The target is a HicA family toxin from a bacterial type II toxin-antitoxin system.

Target: MATLKIRDINKALLKKGFFSQESDHTFFYLFVNGQKTSIWTKYSHGEKEIGNPLIAQMASQTKLEKDQFMDLIRCPLSKEKYIDILKNNGHIK

Starting nanobody, numbered like the target sequentially along the chain: QVQLQESGGGLVQAGGSLRLSCAASGRTSSLYAVGWFRQAPGKEREFVATVALEYDQIVYADFVKGRFTLSRDNAKNMVYLQMNSLKPEDTAVYYCGASTSTIPTITGKGYDYWGQGTQVTVSS

Every statement about binding here comes from computed structure models, outcomes included; nothing has been measured.

## Variant 1: Q57->E/I103->V/P104->A

Q57, in CDR2, has a side-chain H-bond to the backbone of target L14 and lies against target F19. In CDR3, I103 packs on target N10 and F28, while P104 packs on L14 and F19 and has backbone H-bonds to S20. All three binder residues change together. The predicted effect is neutral, and the starting design remains the best design so far. E57 gains a salt bridge with target K79 and V103 reaches E22 and T26, but A104 no longer packs on L14 or F19. Plausibly, the new charge pairing is offset by the lost hydrophobic contact.

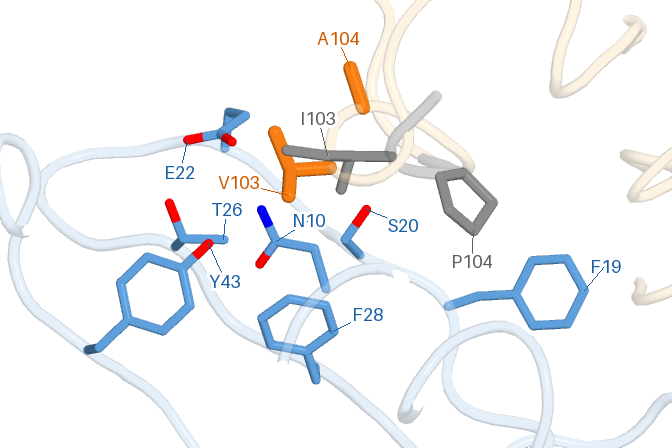
Close-up of I103->V and P104->A, old side chains in gray, new ones in orange, and target residues including N10, F19, S20 and F28 in blue. Each close-up shows one of several predicted models, with close polar atoms joined by dashes; the text goes by what most predictions agree on, which may be fewer bonds.

## Variant 2: Y55->G/V59->S/I106->Y

Three binder positions change. In CDR2, Y55 packs on target K15 and V59 on F19 and F31. In CDR3, I106 packs on F19, Q21 and F31, and its backbone pairs with that of S20. The combination is predicted to weaken binding by a large margin, so it is set aside. The model gives no trustworthy placement for it, leaving no new contacts to read. One likely factor is that glycine and serine offer far less surface to hydrophobic neighbors than tyrosine and valine, but the three substitutions cannot be separated.

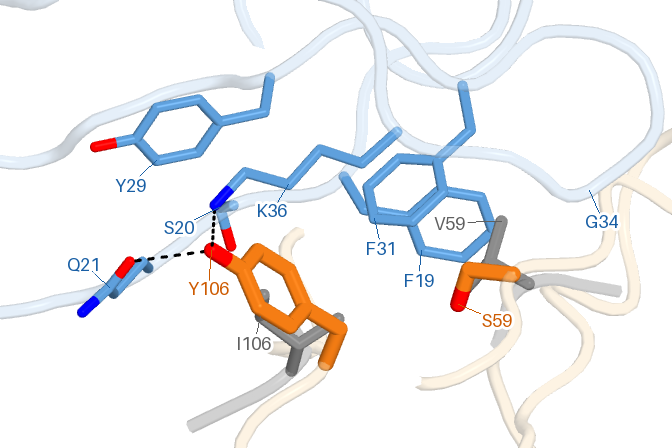
Close-up of V59->S and I106->Y, with target residues F19, S20, Q21 and F31 among those drawn.

## Variant 3: I106->V

This is a single substitution at I106, the CDR3 residue that packs on target F19, Q21 and F31. Valine is also hydrophobic, but one carbon smaller. The calculation disfavors it, plainly though not drastically, and I106 stays. V106 keeps every listed contact, including the backbone H-bond with S20, so the contacts alone do not explain the loss. The smaller side chain may simply fill the space between the target's aromatic rings less well.

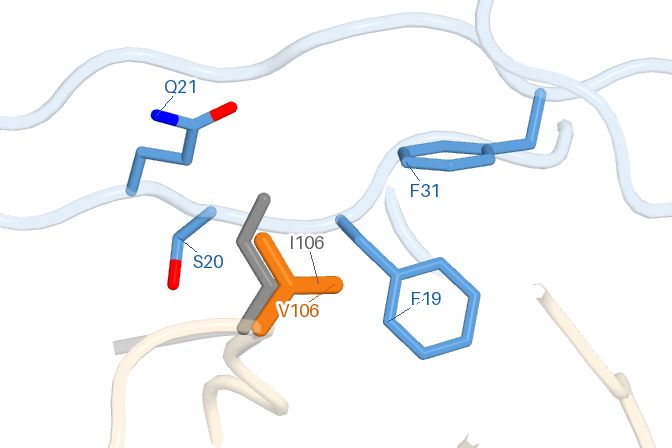
Close-up of I106->V with target residues F19, S20, Q21 and F31.

## Variant 4: A52->F/Q57->W/I103->G

A52, a small CDR2 residue, lies against target F19. Nearby, Q57 touches the same ring and bonds to the backbone of L14. I103, in CDR3, packs on N10 and F28. Here the first two become large aromatics and the third loses its side chain. The modelled interaction gets much weaker, and the best design so far is unchanged. No reliable pose emerges, so nothing can be said about what F52 or W57 would touch. Two bulky rings may be hard to fit where smaller residues sat, but the loss of I103's side chain could matter as much.

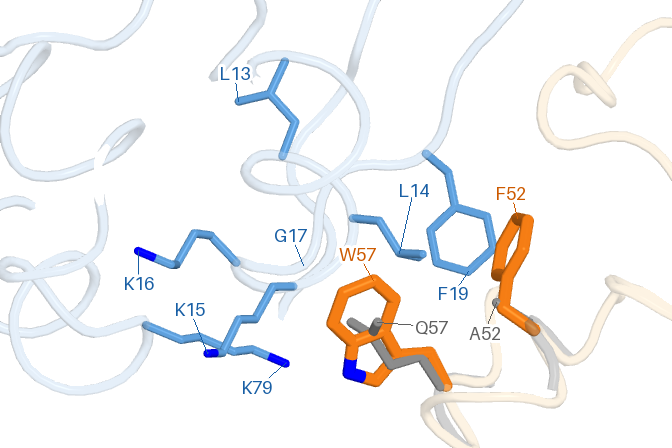
Close-up of A52->F and Q57->W, the variant laid onto the earlier design's pose, with target residues L14, K15, F19 and K79 among those drawn.

## Variant 5: P104->R/I106->N

Both substitutions fall in CDR3. P104 packs on target L14 and F19, and I106 on F19, Q21 and F31; the backbones of both bond to S20. Arginine brings a positive charge to the first position, asparagine a polar amide to the second. The pair is predicted to be strongly deleterious and is not carried forward. The modelled complex is too uncertain to supply contacts. A reasonable inference is that charged and polar groups are poor replacements for hydrophobic ones against leucine and phenylalanine, though the share of each substitution is unknown.

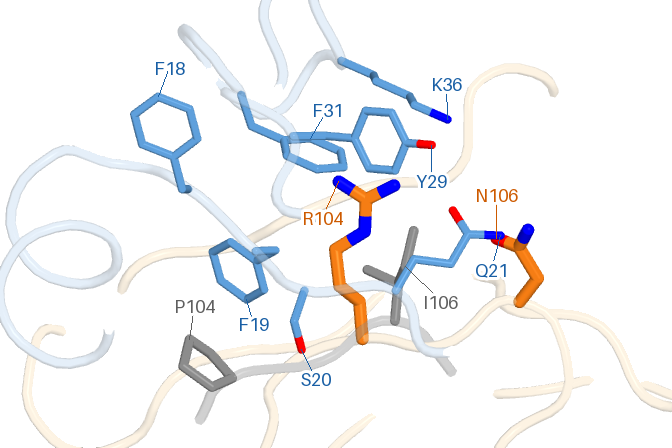
Close-up of P104->R and I106->N, the variant laid onto the earlier design's pose, with target residues F19, S20, Q21 and F31 among those drawn.

## Variant 6: Y55->F/Q57->I

Two CDR2 residues become more hydrophobic. Y55 packs on target K15; Q57 bonds to the backbone of L14 and packs on F19. Binding is predicted to weaken, by a plain margin, and the starting design still leads. Yet F55 now touches K11, L14 and K15, I57 touches K15 and F19, and the binder's E54 gains a salt bridge with K11. Against this, the L14 bond disappears and T107 no longer packs on E22. Losing the polar side chain at 57 may contribute, but the pair hides which substitution matters.

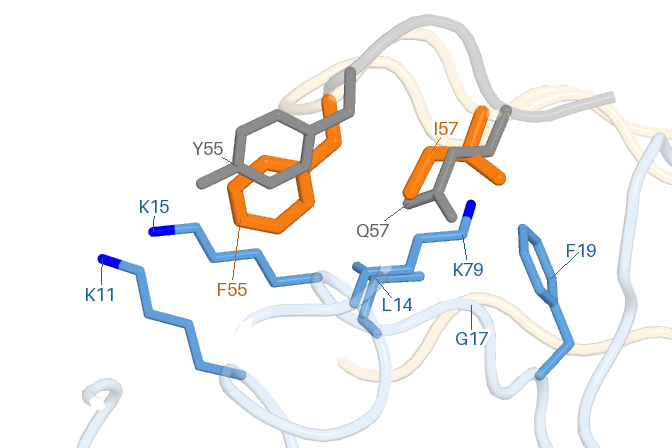
Close-up of Y55->F and Q57->I, with target residues K11, L14, K15 and F19 among those drawn.

## Variant 7: T107->S

T107, near the end of CDR3, has a side-chain H-bond to the backbone of target E22 and also packs on that residue. Serine keeps the hydroxyl and drops a methyl group. The calculation favors this substitution by a plain margin, and S107 enters the best design so far. S107 retains the H-bond but not the packing. Since the contacts show only a loss, they do not account for the gain; they are merely consistent with the hydroxyl mattering more here than the methyl.

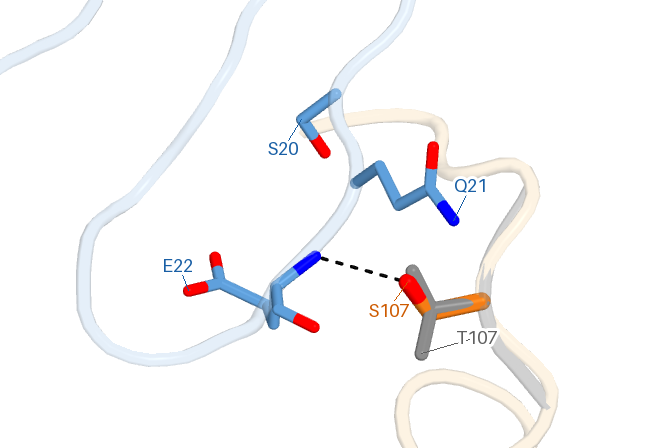
Close-up of T107->S with target residues S20, Q21 and E22.

## Variant 8: I103->F/S107->R

From the design carrying S107, two CDR3 positions change. I103 packs on target N10 and F28, and S107 bonds to the backbone of E22. Phenylalanine is larger and aromatic; arginine is long and positively charged. The predicted effect is strongly negative, so I103 and S107 remain. Arginine might have been expected to pair with the negative charge of E22, but the model offers no dependable pose to show whether it does. The added bulk at both positions is a possible cause, and the two cannot be told apart.

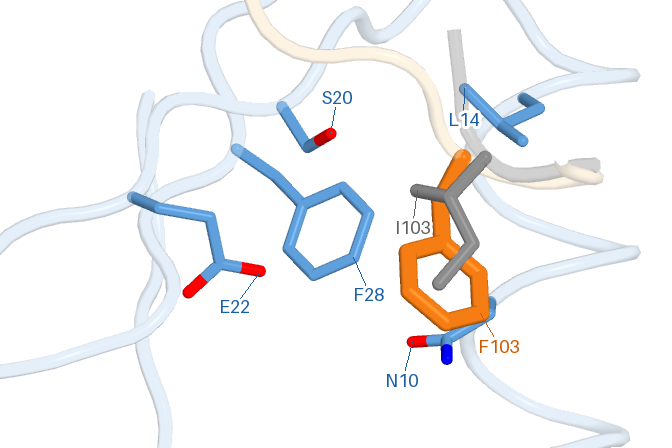
Close-up of I103->F, with target residues N10, S20, E22 and F28 among those drawn.

## Variant 9: P104->V/T105->S/G108->A

Three neighboring CDR3 positions change. P104 packs on target L14 and F19 and bonds to S20 through its backbone. T105's side chain bonds to both the backbone and the side chain of S20. G108 has no steady contact with the target. Together they are predicted to strengthen binding, plainly, and all three join the best design so far. V104 keeps all of P104's contacts, while S105 keeps only the bond to S20's backbone. Elsewhere, V59 reaches G34 and I103 reaches S20, but I106 loses Q21 and S107 loses its bond to E22. This mixed ledger does not explain the gain or assign it to one substitution.

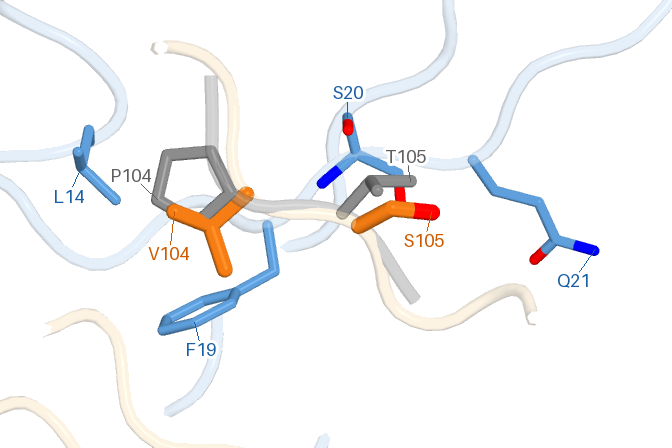
Close-up of P104->V and T105->S with target residues L14, F19, S20 and Q21.

## Variant 10: Y55->K/I106->L

Y55 packs on target K15. I106, at this stage, packs on F19 and F31 and keeps its backbone bond to S20. Lysine replaces the first, and leucine, an isomer of isoleucine, the second. The modelled interaction becomes far weaker, and both original residues stay. L106 preserves the listed contacts of I106, whereas K55 has no steady contact and S105 loses its bond to S20. Placing one positive charge near another, K15, is a likely handicap, though leucine's different shape may also count.

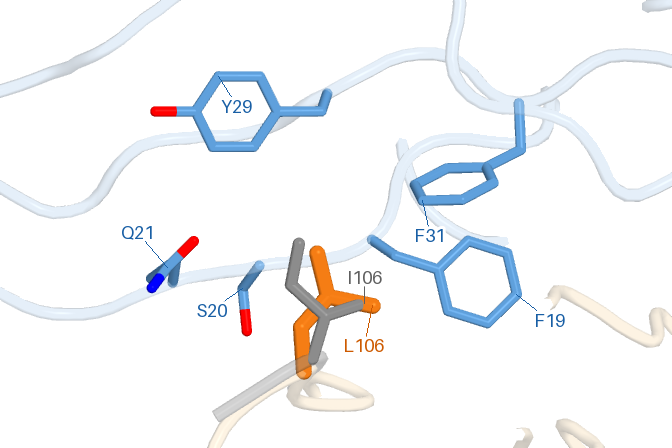
Close-up of I106->L, with target residues F19, S20 and F31 among those drawn.

## Variant 11: Q57->N/V59->A

Both substitutions shorten CDR2 side chains. Q57 bonds to the backbone of target L14 and packs on F19; V59 packs on F19, F31 and G34. The calculation favors the pair by a plain margin, and N57 and A59 enter the best design so far. N57 keeps both earlier contacts and adds an H-bond to the side chain of K79. A59 still touches F19 and F31 but not G34. Nearby, A52 shifts its contact from F19 to L14, and I106 regains Q21. The extra polar bond at 57 is a plausible source of the gain, but A59 arrived with it.

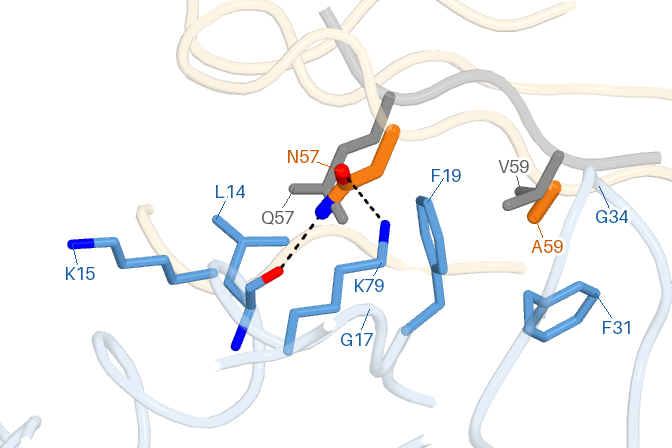
Close-up of Q57->N and V59->A, with target residues L14, F19, F31 and K79 among those drawn.

## Variant 12: Y55->F

This substitution removes only the hydroxyl of Y55, which now packs on target L14 and K15. The predicted effect is neutral, so Y55 stays. F55 touches L14 and K15 as before and adds K11, while the binder's E54 gains a salt bridge with K11. Y55's hydroxyl had no listed H-bond to the target, which fits its removal costing little; the additional contacts bring no predicted benefit.

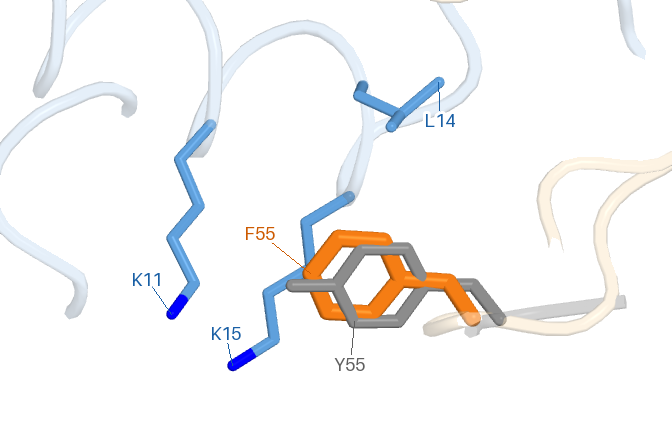
Close-up of Y55->F with target residues K11, L14 and K15.

## Variant 13: A52->Y/Y55->K/A59->K

Three CDR2 positions change. A52 packs on target L14, Y55 on L14 and K15, and A59 on F19 and F31. They become one tyrosine and two lysines. Binding is predicted to weaken severely, and the best design so far is kept. With no credible pose, new contacts cannot be described. Lysine's charge is a poor match for the phenylalanines beside position 59, which may be part of the problem, but no single substitution can be blamed.

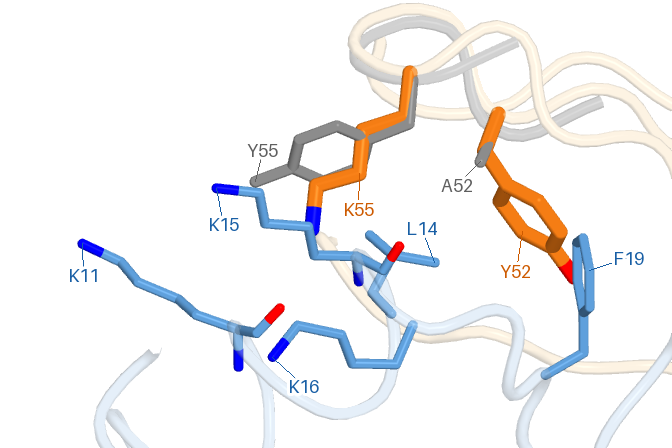
Close-up of A52->Y and Y55->K, the variant laid onto the earlier design's pose, with target residues K11, L14, K15 and F19 among those drawn.

## Variant 14: A59->L/S105->G/I106->G

A59 packs on target F19 and F31. S105's side chain bonds to the backbone of S20, and I106 packs on F19, Q21 and F31. One side chain grows while two vanish. This is predicted to be highly deleterious, and none of it is retained. L59 still touches both phenylalanines, but G105 and G106 only graze S20, and Y60 loses its backbone bond with G34. The missing hydrophobic side chain at 106 is a likely contributor, although the three substitutions act together.

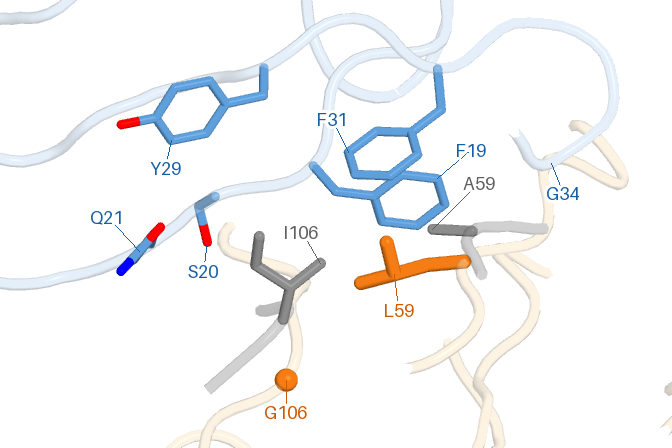
Close-up of A59->L and I106->G, with target residues F19, S20, Q21 and F31 among those drawn.

## Variant 15: N57->L

N57 has side-chain H-bonds to the backbone of target L14 and to K79, and it packs on F19. Leucine is similar in size but cannot make those bonds. The calculation sees essentially no difference, so N57 stays. L57 keeps only the F19 contact, and A52 now packs on F19 as well. Added hydrophobic contact may compensate for the lost polar bonds, which therefore look helpful at most, not essential.

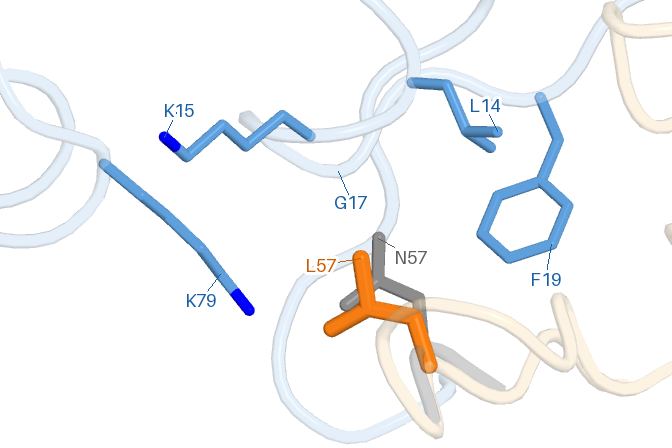
Close-up of N57->L, with target residues L14, F19 and K79 among those drawn.

## Variant 16: S105->Y

S105, in CDR3, has a side-chain H-bond to the backbone of target S20. Tyrosine is much larger but also carries a hydroxyl. The substitution is predicted to be neutral, and S105 is kept. Y105 packs on S20 and E22 and has an H-bond to E22's side chain, while the old bond to S20's backbone goes, as does one backbone bond from V104 to S20. New contacts and lost ones appear to balance.

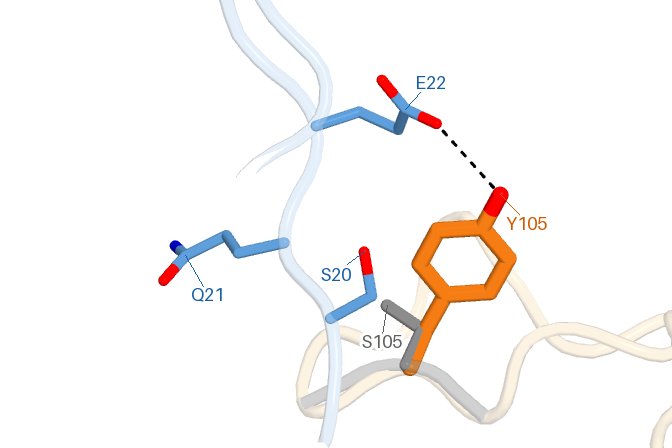
Close-up of S105->Y with target residues S20, Q21 and E22.

## Variant 17: T50->I/A52->Y/S107->Y

T50 packs on target F19, A52 on L14, and S107 just grazes Q21. All three gain larger side chains. The modelled interaction weakens greatly, and the best design so far stands. I50 and Y52 hold the original contacts, and Y107 merely brushes S20 and E22. Meanwhile Y55 loses L14 and I103 loses S20. Extra bulk may disturb these neighbors, but the contacts do not show which substitution is responsible.

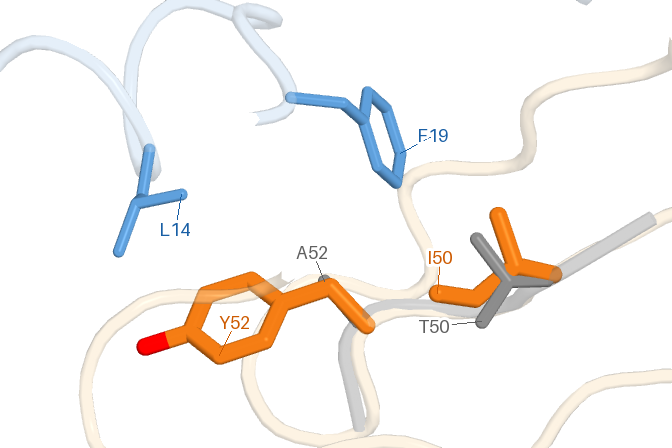
Close-up of A52->Y and T50->I with target residues L14 and F19.

## The final design and its lessons

The overall best is the design reached at variant 11, predicted to bind far better than the start. It carries Q57->N, V59->A, P104->V, T105->S, T107->S and G108->A.

Final design: QVQLQESGGGLVQAGGSLRLSCAASGRTSSLYAVGWFRQAPGKEREFVATVALEYDNIAYADFVKGRFTLSRDNAKNMVYLQMNSLKPEDTAVYYCGASTSTIVSISAKGYDYWGQGTQVTVSS

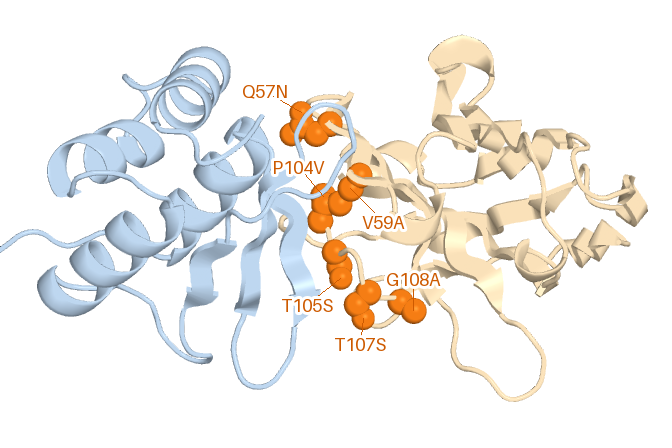
The whole final complex, target in pale blue and binder in pale orange, with the side chains that differ from the start as orange spheres.

This target offers a hydrophobic patch, L14, F19, F28 and F31, bordered by lysines and by the exposed backbone around S20. The predictions favor a binder that covers the patch with CDR2 and CDR3 and pairs with that backbone.

Position 106 gives the clearest lesson: keep isoleucine. Even valine alone is predicted to be worse, and every other replacement appears in a much weaker combination. At 104, proline and valine both suit L14 and F19; alanine is tolerated in company, while arginine appears only in a failing pair. At 103, isoleucine or valine is the safer choice, with glycine and phenylalanine both found in poor combinations.

In CDR2, position 55 favors an aromatic ring beside K15, with or without a hydroxyl; lysine and glycine appear only in strongly disfavored variants. Position 57 is more forgiving: asparagine can bond to L14's backbone and K79, yet leucine is predicted to do as well. Small residues serve at 52 and 59, where larger or charged ones coincide with large losses, though never in isolation.

Position 105 accepts serine or tyrosine, and 107 favors serine over threonine. Above all, the predictions advise against placing positive charge near K15 or the phenylalanines, and against enlarging several contact residues at once.